The target is an acyl carrier protein from Allokutzneria, possibly a single domain of it: MADTQSVTDGVLDILEDVLEIPRADLEAHPTLRDHENWDSMGALEILSQVESRFGVQLDLREFNAAKTVDELSAAVSAGID

The starting antibody Fv, numbered sequentially along each chain (H: marks heavy, L: light, and target residues have no prefix): VH: DVQLQESGPSLVKPSQTLSLTCSVTGDSESIHRLSWIRKFPGNRLEYMGYVKRTGKKNYNPSLKSRISITRDTSKNQYYLDLNSVTTEDTATYYCANNHFEYWGQGTLVTVSA VL: DIVLTQSPATLSVTPGNSVSLSCRASQSVRFYLHWYQQKSHESPRLLIKAASILESGIPSRFSGSGSGTDFTLSINSVETEDFGMYFCQQFQGNLYTFGGGTKLEIK

Structure prediction before any mutation:
């Protein structure tokens, strides 16, 4: 099983990098769509970077079903296995 | 809304540095990164790179040895420097915000002896 | 290096007719393929994202399809305002690349 905390740290790095949302804000408000910087092209860039960093493939349906940082991280972890 | 405007010289000689400015007006605080894209004669588009509000940069590998993108937050301006230009760098240069939602009008730069 | 090849280079059409524009990638880009329109003397405008998702505010006569390496932009019942350049664009990793464009012009 992939290390879930290591995956979560990487997902947070990508979210912070792509959307310029401070990590503390993401940790305090983990629902992705609640952030004003969230937009559909940014979301696609996040997905692409997550797939590249972790060597996984998620379809848009799987990605869109993940509403929080933890849900996205879980989907990524499952794809590694 | 945000408005982007490119400015700089329209003619540059080979081997010189091409320097352009992107000026931001309106909702300048909505810009988290600023990208440069160019359109060659014949209509081919090429992504050049971006700089983020934090100063982090991403450059097209084909240009990485010649390109610098910088920001002056006090002036709401972003800069493109492209070193050692040749006639192949003749293009219309655009700046665009964030994930390419808004583009400037473009400025044509001709590289000619 | 991912190369996007658009065809045809120029497409002449009478308004009211429908057209399809092709974009072919040199290797799979999955669904990370986007379409932009650029009219004469205007800035590019996003039309379609992720191969098939219509951008807000874009008329429903525009649609996109395809995945992997072969993608199509379709315009049903072309209007005079639709003439101009069309570009496909992909993003994988940290590099954006654009196709060579298709010019849509009046027949």
């Amino acid at each position: 099983m992939a290390d879930t905390q290591s995956v979560t740290d990487g997902v947070l790095d990508i979210l912070e990098d792509v959307l310029e949302i401070p990590r503390a804000d993401l940790e305090a408000h983990p629902t992705l769509r609640d952030h004003e910087n969230w937009d559909s092209m940014g979301a696609l860039e996040i997905l692409s970077q997550v797939e590249s960093r972790f060597g996984v493939q998620l379809d848009l349906r799987e990605f869109n079903a993940a509403k929080t940082v933890d849900e996205l991280s879980a989907a990524v972890s499952a794809g590694i296995d | 809304d945000v408005q982007l405007q490119e400015s700089g010289p329209s003619l540059v000689k080979p081997s010189q540095t091409l320097s352009l400015t992107c000026s931001v007006t309106g909702d300048s605080e909505s810009i988290h990164r600023l990208s440069w894209i160019r359109k060659f004669p014949g209509n081919r588009l090429e992504y050049m790179g971006y700089v983020k509000r934090t100063g982090k940069k991403n450059y097209n590998p084909s240009l990485k040895s010649r390109i610098s993108i910088t920001r002056d937050t006090s002036k709401n301006q972003y800069y493109l420097d492209l070193n050692s230009v040749t006639t192949e760098d003749t293009a219309t240069y655009y700046c665009a915000n964030n994930h390419f939602e808004y583009w400037g009008q473009g400025t044509l730069v001709t590289v000619s002896a | 290096d991912i190369v996007l090849t658009q065809s045809p280079a120029t497409l002449s059409v009478t308004p009211g007719n429908s057209v399809s524009l092709s974009c072919r990638a040199s290797q799979s880009v999955r669904f990370y393929l986007h379409w932009y329109q650029q009219k004469s003397h205007e800035s590019p405008r996003l039309l379609i994202k992720a191969a098939s998702i219509l951008e807000s505010g874009i008329p429903s006569r525009f649609s996109g399809s395809g995945s992997g390496t072969d993608f199509t932009l379709s315009i049903n019942s072309v209007e005079t305002e639709d003439f101009g350049m069309y570009f496909c664009q992909q993003f994988q990793g940290n590099l954006y690349t654009f196709g060579g464009g298709t010019k849509l012009e009046i027949k």

Every structure and binding effect here is a computational prediction, and none has been measured.

How would binding shift if the binder took on L:R30N + L:G93S? It would likely weaken. In CDR-L1, L:R30 forms a salt bridge with E51, lies against Q57 and hydrogen-bonds to the L58 backbone, while the shorter, neutral asparagine keeps only a hydrogen bond to E51. In CDR-L3, the backbone hydrogen bond from L:G93 to S48 also disappears. Either loss could be responsible, and the starting design remains the incumbent.

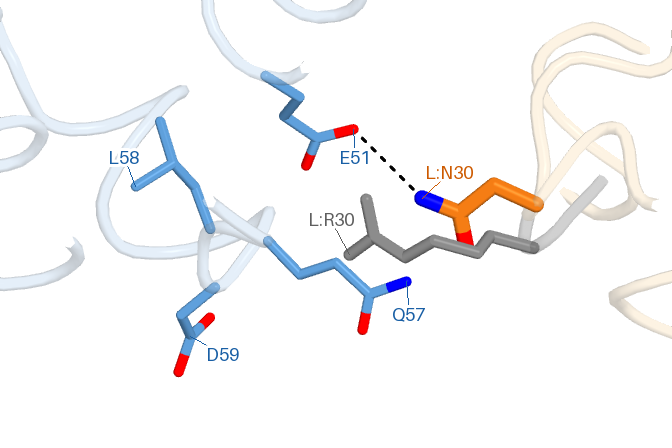
L:R30N beside E51, Q57 and L58, with the old side chain gray, the new one orange and the target's residues blue. Dashes in these pictures mark polar contacts in a single prediction; the text counts only contacts that most of the models share.

Could L:Y32R weaken the interaction? Yes, it is predicted to weaken it severely. This CDR-L1 tyrosine rests on L47, S48 and E51 along a target helix, hydrogen-bonding to E51 and the S48 backbone. Arginine might seem a natural partner for E51, but the variant has no reliably modelled binding position. Charge apparently cannot replace the ring.

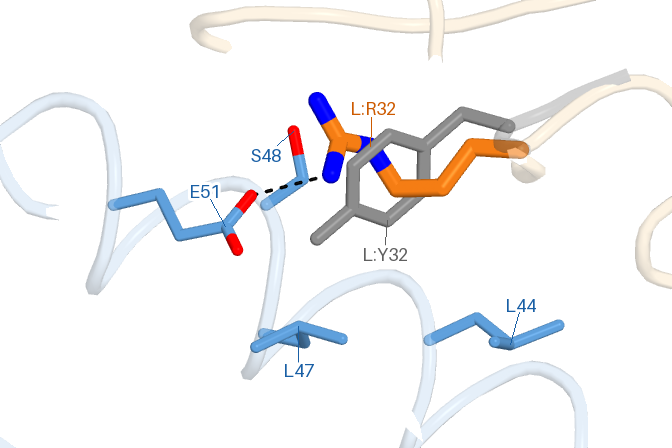
L:Y32R with L44, L47, S48 and E51.

Would L:Y32S disrupt binding? Yes, binding is expected to suffer. Serine keeps a hydroxyl but makes no lasting contact, and neighboring L:F31 loses its hold on L47. The position seems to need a side chain broad enough to cover the helix.

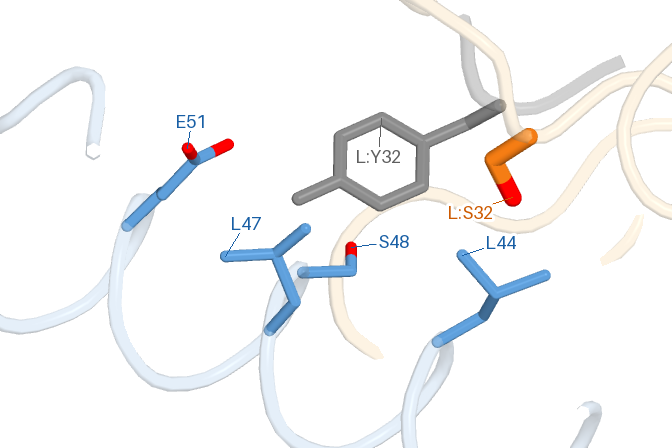
L:Y32S with L44, L47, S48 and E51.

What would L:F31Y do to binding? It would probably weaken it. Tyrosine preserves the phenylalanine's hydrophobic contacts with L47 and L60 and even adds a hydrogen bond to the L58 backbone. The contacts don't explain the decline, though shedding water from a hydroxyl can cost more than a new bond repays.

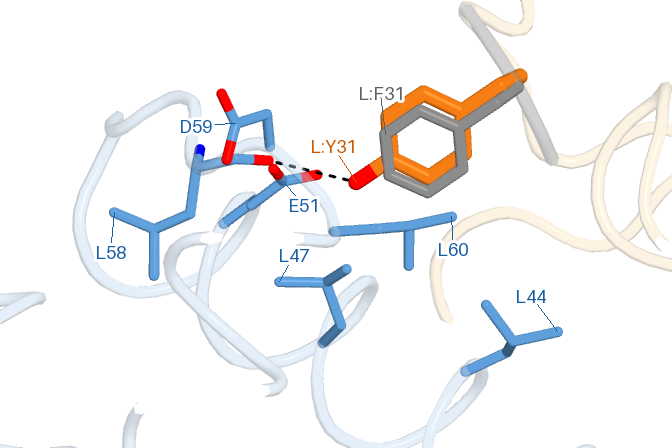
L:F31Y with L47, L58 and L60.

Might H:I31S + H:H32R loosen the interaction? Unlikely; the pair should strengthen it, and this variant becomes the incumbent. Neither residue at H:31, in CDR-H1, touches the target steadily. Arginine at H:32 sits against E20 and N37 as histidine did, but without the hydrogen bond to N37. Positive charge may suit this acidic loop region, although neither mutation can be credited alone.

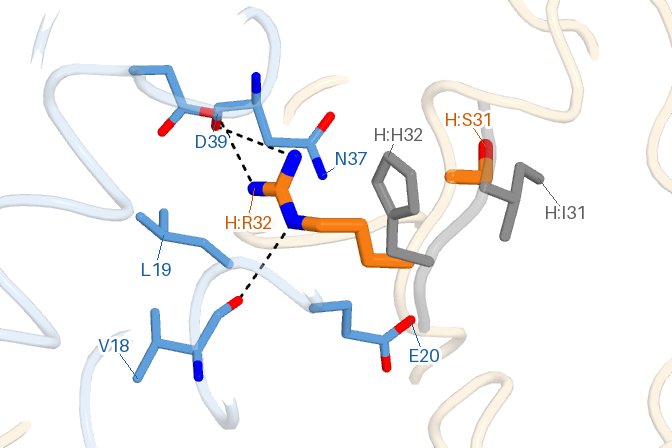
H:I31S + H:H32R near E20, N37 and D39.

Would H:R53D + L:R30S disturb binding? Yes, drastically in the prediction, which no longer settles on a dependable complex. H:R53, in CDR-H2, holds E20 through a salt bridge and a backbone hydrogen bond, and aspartate would set like charges together there. L:R30S removes the salt bridge to E51. Giving up both arginines against an acidic target is the likely trouble.

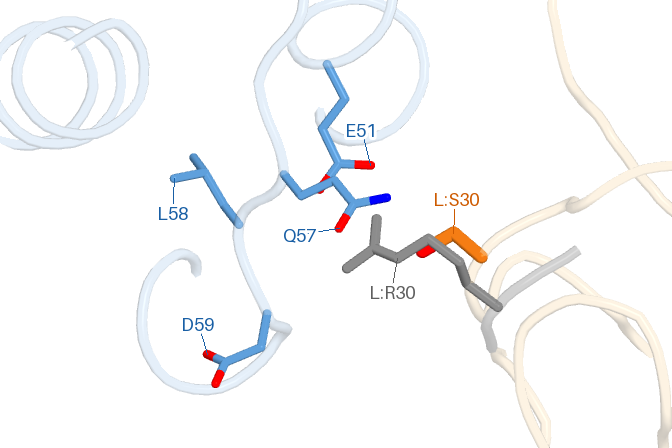
L:R30S with E51, Q57 and L58.

How would binding respond to H:H99Q + L:Y32R? It would likely weaken sharply. Glutamine in CDR-H3 keeps the histidine's hydrogen bond to E45 and its contact with M41 and G42, though it fits less closely against E45. Arginine at L:32 does form a salt bridge with E51 here, but abandons L47 and the S48 backbone bond. Since L:Y32R was so damaging alone, it is the stronger suspect.

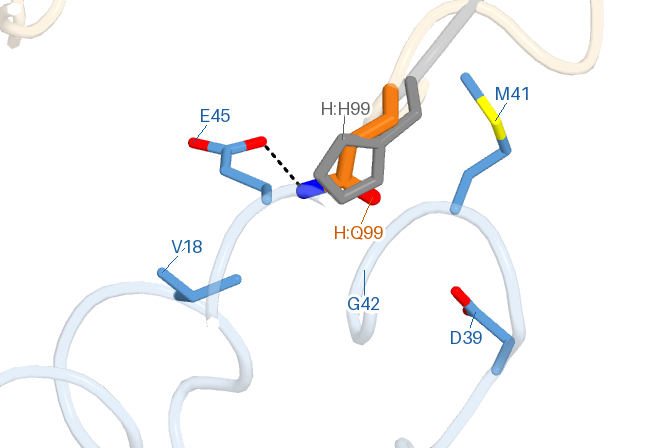
H:H99Q with M41, G42 and E45.

Could L:R30M + L:F31I weaken the interaction? Yes, it likely does. Uncharged methionine merely grazes E51, and isoleucine loses the ring's contacts with L47 and L60. L:I53 picks up L60, but L:F91 lets go of L44. Hydrophobicity alone seems insufficient for this stretch of CDR-L1.

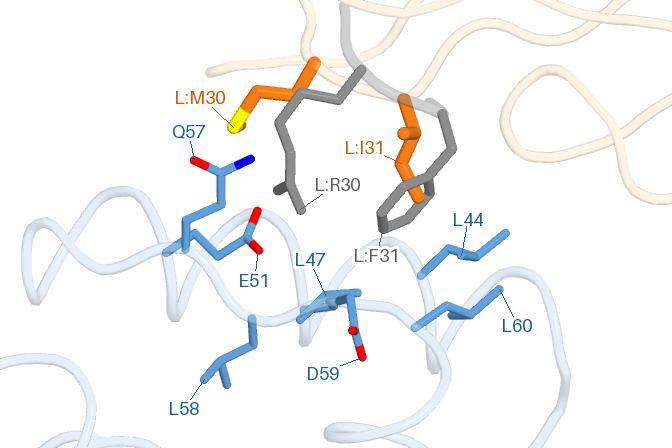
L:R30M + L:F31I with L47, E51, Q57, L58 and L60.

Would H:K52F + L:R30N disrupt binding? Yes, binding is predicted to decline. In CDR-H2, phenylalanine trades the lysine's salt bridge and hydrogen bond with D17 for packing against D17, V18 and E20, and H:T54 gains a hydrogen bond to E20. Meanwhile L:N30 only brushes E51 and Q57, L:F31 loses L47 and L:F91 loses L44. The cost may lie in the light chain, so this says little about H:K52 itself.

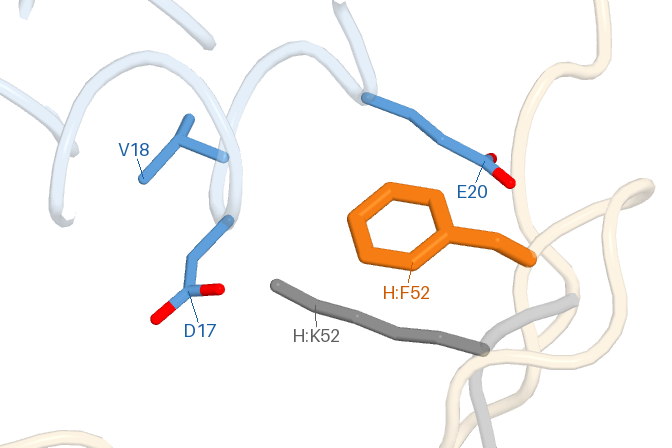
H:K52F with D17, V18 and E20.

How would binding shift with H:E101Q? It would probably hold steady. Glutamine removes a negative charge in CDR-H3 that lies close to D39, but forms no stable contact of its own. That repulsion apparently costs little, and the incumbent keeps its glutamate.

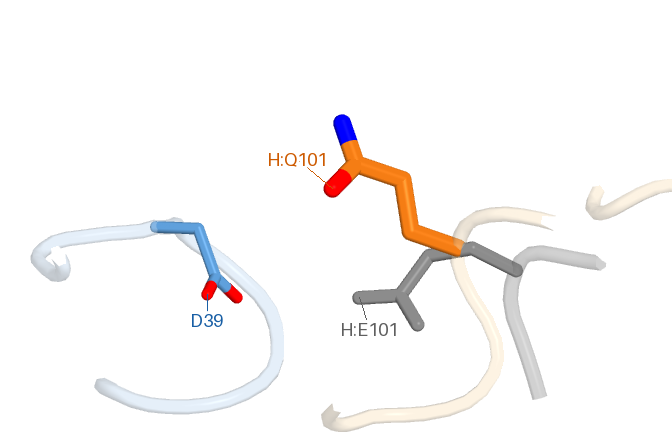
H:E101Q with D39.

Might H:H99Y + L:R30S weaken the interaction? Yes, that is the expectation. Tyrosine still covers M41, G42 and E45 and reaches V18, but it hydrogen-bonds to the V18 backbone instead of E45. L:S30 falls out of contact, and L:F91 again loses L44. With E45 and E51 each losing a polar partner, either mutation could be at fault.

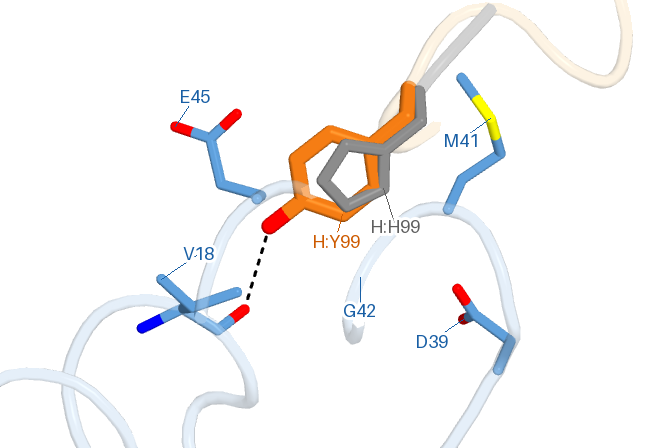
H:H99Y with V18, M41, G42 and E45.

Would H:R32W disrupt binding? No, modelled binding looks about the same. Tryptophan keeps the contacts with E20 and N37 and adds L19, while L:F91 gains S48. Positive charge thus seems dispensable at H:32, perhaps because a broad ring compensates. The incumbent retains arginine.

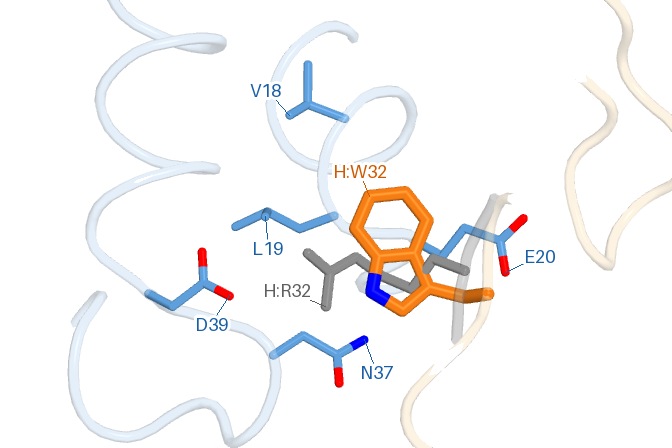
H:R32W with L19, E20 and N37.

What would happen to binding with L:Q92F? It would probably strengthen, making this variant the incumbent. The CDR-L3 glutamine scarcely reaches S48, whereas phenylalanine lies against E51 and S52, plausibly covering an underused stretch of helix. Other contacts shift as well: H:R33 gains a backbone hydrogen bond to E20 and H:K56 a salt bridge to E16, while L:F31 loses L47 and H:K52 its bond to the D17 backbone.

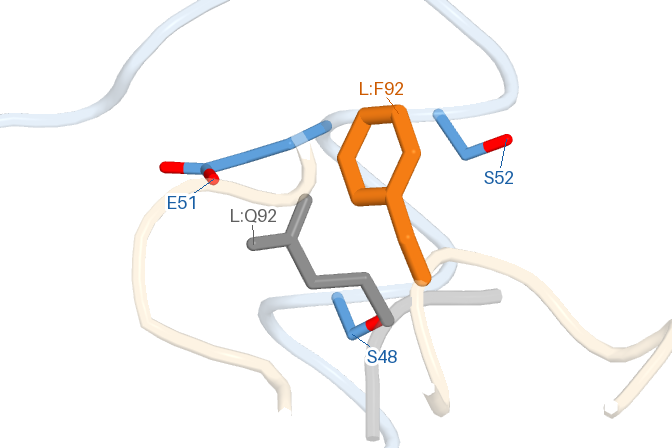
L:Q92F with S48, E51 and S52.

Could L:H34V weaken the interaction? Yes, it likely weakens it. Valine touches M41 as the histidine does, but L:R30 and L:F92 stop packing against E51 and H:K56 loses E16. New contacts, including a salt bridge from H:R32 to D39, evidently fall short. The histidine may help seat the rest of the interface.

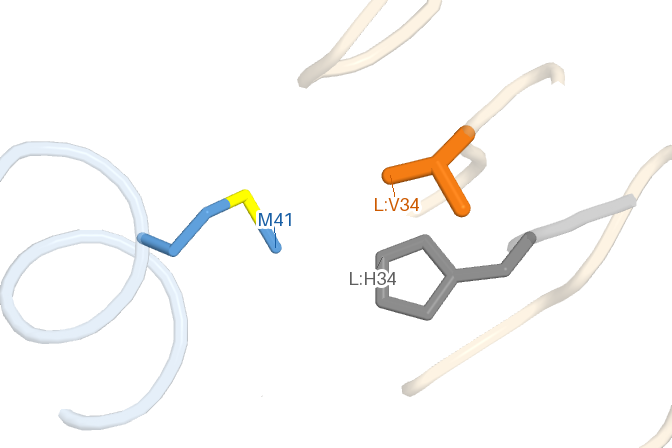
L:H34V with M41.

Would H:K52D disrupt binding? No, it is predicted to enhance it, and the variant takes over as incumbent. Aspartate gives up the salt bridge to D17 and rests against E20, close to the negative charges of both, so its own contacts don't explain the gain. The benefit may come from its CDR-H2 neighbors, as H:R53 now forms a salt bridge with E36 and H:T54 meets I21.

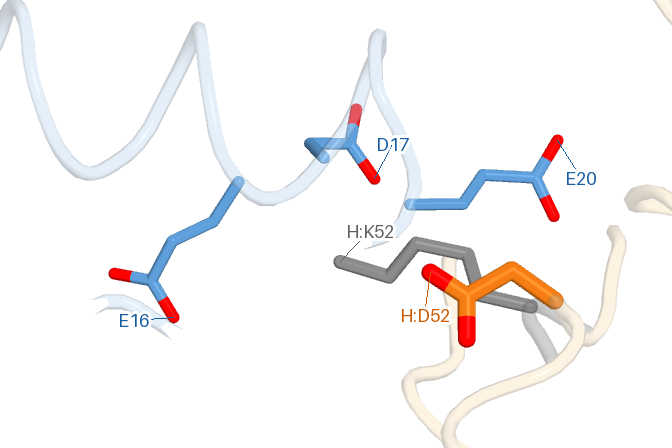
H:K52D with E16, D17 and E20.

How would binding shift under H:E29S + L:Y32F? It would probably stay much the same, so the incumbent stands. Serine removes a like charge near E36 from CDR-H1. Phenylalanine loses the hydrogen bond to E51 but still covers L47, S48 and E51. This suggests that the ring at L:32 matters more than its hydroxyl, though the two mutations could be offsetting each other.

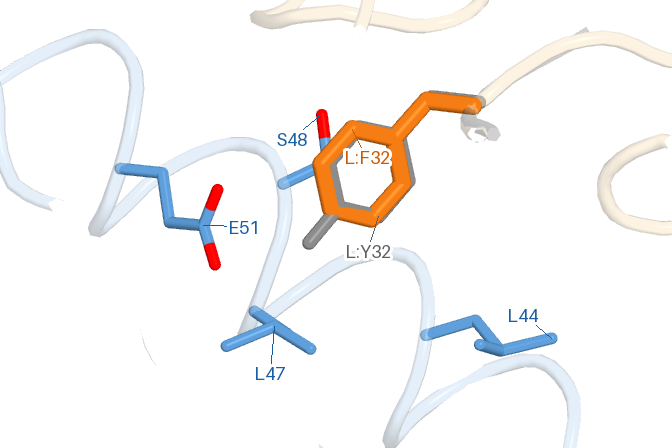
L:Y32F with L47, S48 and E51.

Could H:E101F + L:H34Y weaken the interaction? Yes, the predicted loss is large. Phenylalanine makes no steady contact where glutamate had been grazing M41. Tyrosine at L:34 keeps M41 and adds L44, and L:F91 gains E45, while H:T54 loses I21. These contacts hardly account for such a drop; crowding where the two antibody chains meet is one possibility.

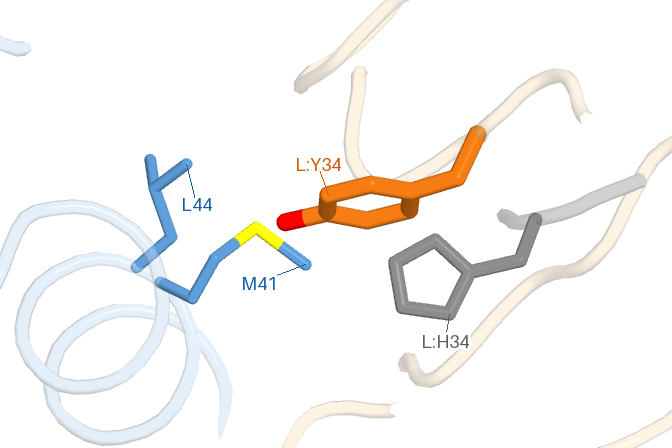
L:H34Y with M41 and L44.

The best design carries H:I31S + H:H32R + H:K52D + L:Q92F. It is predicted to bind far better than the start, through a confidently modelled interface: VH: DVQLQESGPSLVKPSQTLSLTCSVTGDSESSRRLSWIRKFPGNRLEYMGYVDRTGKKNYNPSLKSRISITRDTSKNQYYLDLNSVTTEDTATYYCANNHFEYWGQGTLVTVSA VL: DIVLTQSPATLSVTPGNSVSLSCRASQSVRFYLHWYQQKSHESPRLLIKAASILESGIPSRFSGSGSGTDFTLSINSVETEDFGMYFCQQFFGNLYTFGGGTKLEIK

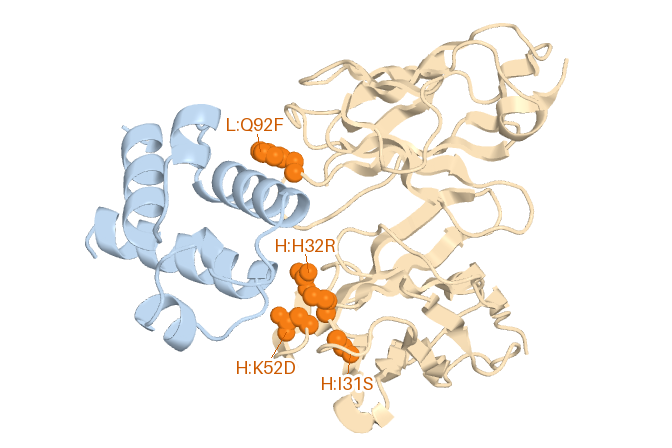
The final complex, with the target pale blue, the binder pale orange and the side chains that differ from the start as orange spheres.

What, then, does this target want? The predictions favor aromatic rings along the helix running from M41 to S52: tyrosine or perhaps phenylalanine at L:32, phenylalanine at L:31 and L:92, and histidine at L:34 beside M41. L:F91 adds to that cover, although it was never varied.

They also favor well-placed partners for the target's acids: L:R30 for E51, H:R53 for E20 and E36, and H:H99 for E45. These were only changed alongside other mutations, so their individual worth is uncertain. The untested H:R33 bridges to D17 and E45, and H:32 accepts either arginine or tryptophan.

The changes to avoid are removing the ring at L:32, adding a hydroxyl at L:31, replacing L:H34 with valine or possibly tyrosine, and giving up the arginines at L:30 and H:53. Charge alone is a poor guide, however: aspartate is preferred to lysine at H:52 despite the acids nearby, and neutralizing H:E101 brings no predicted gain.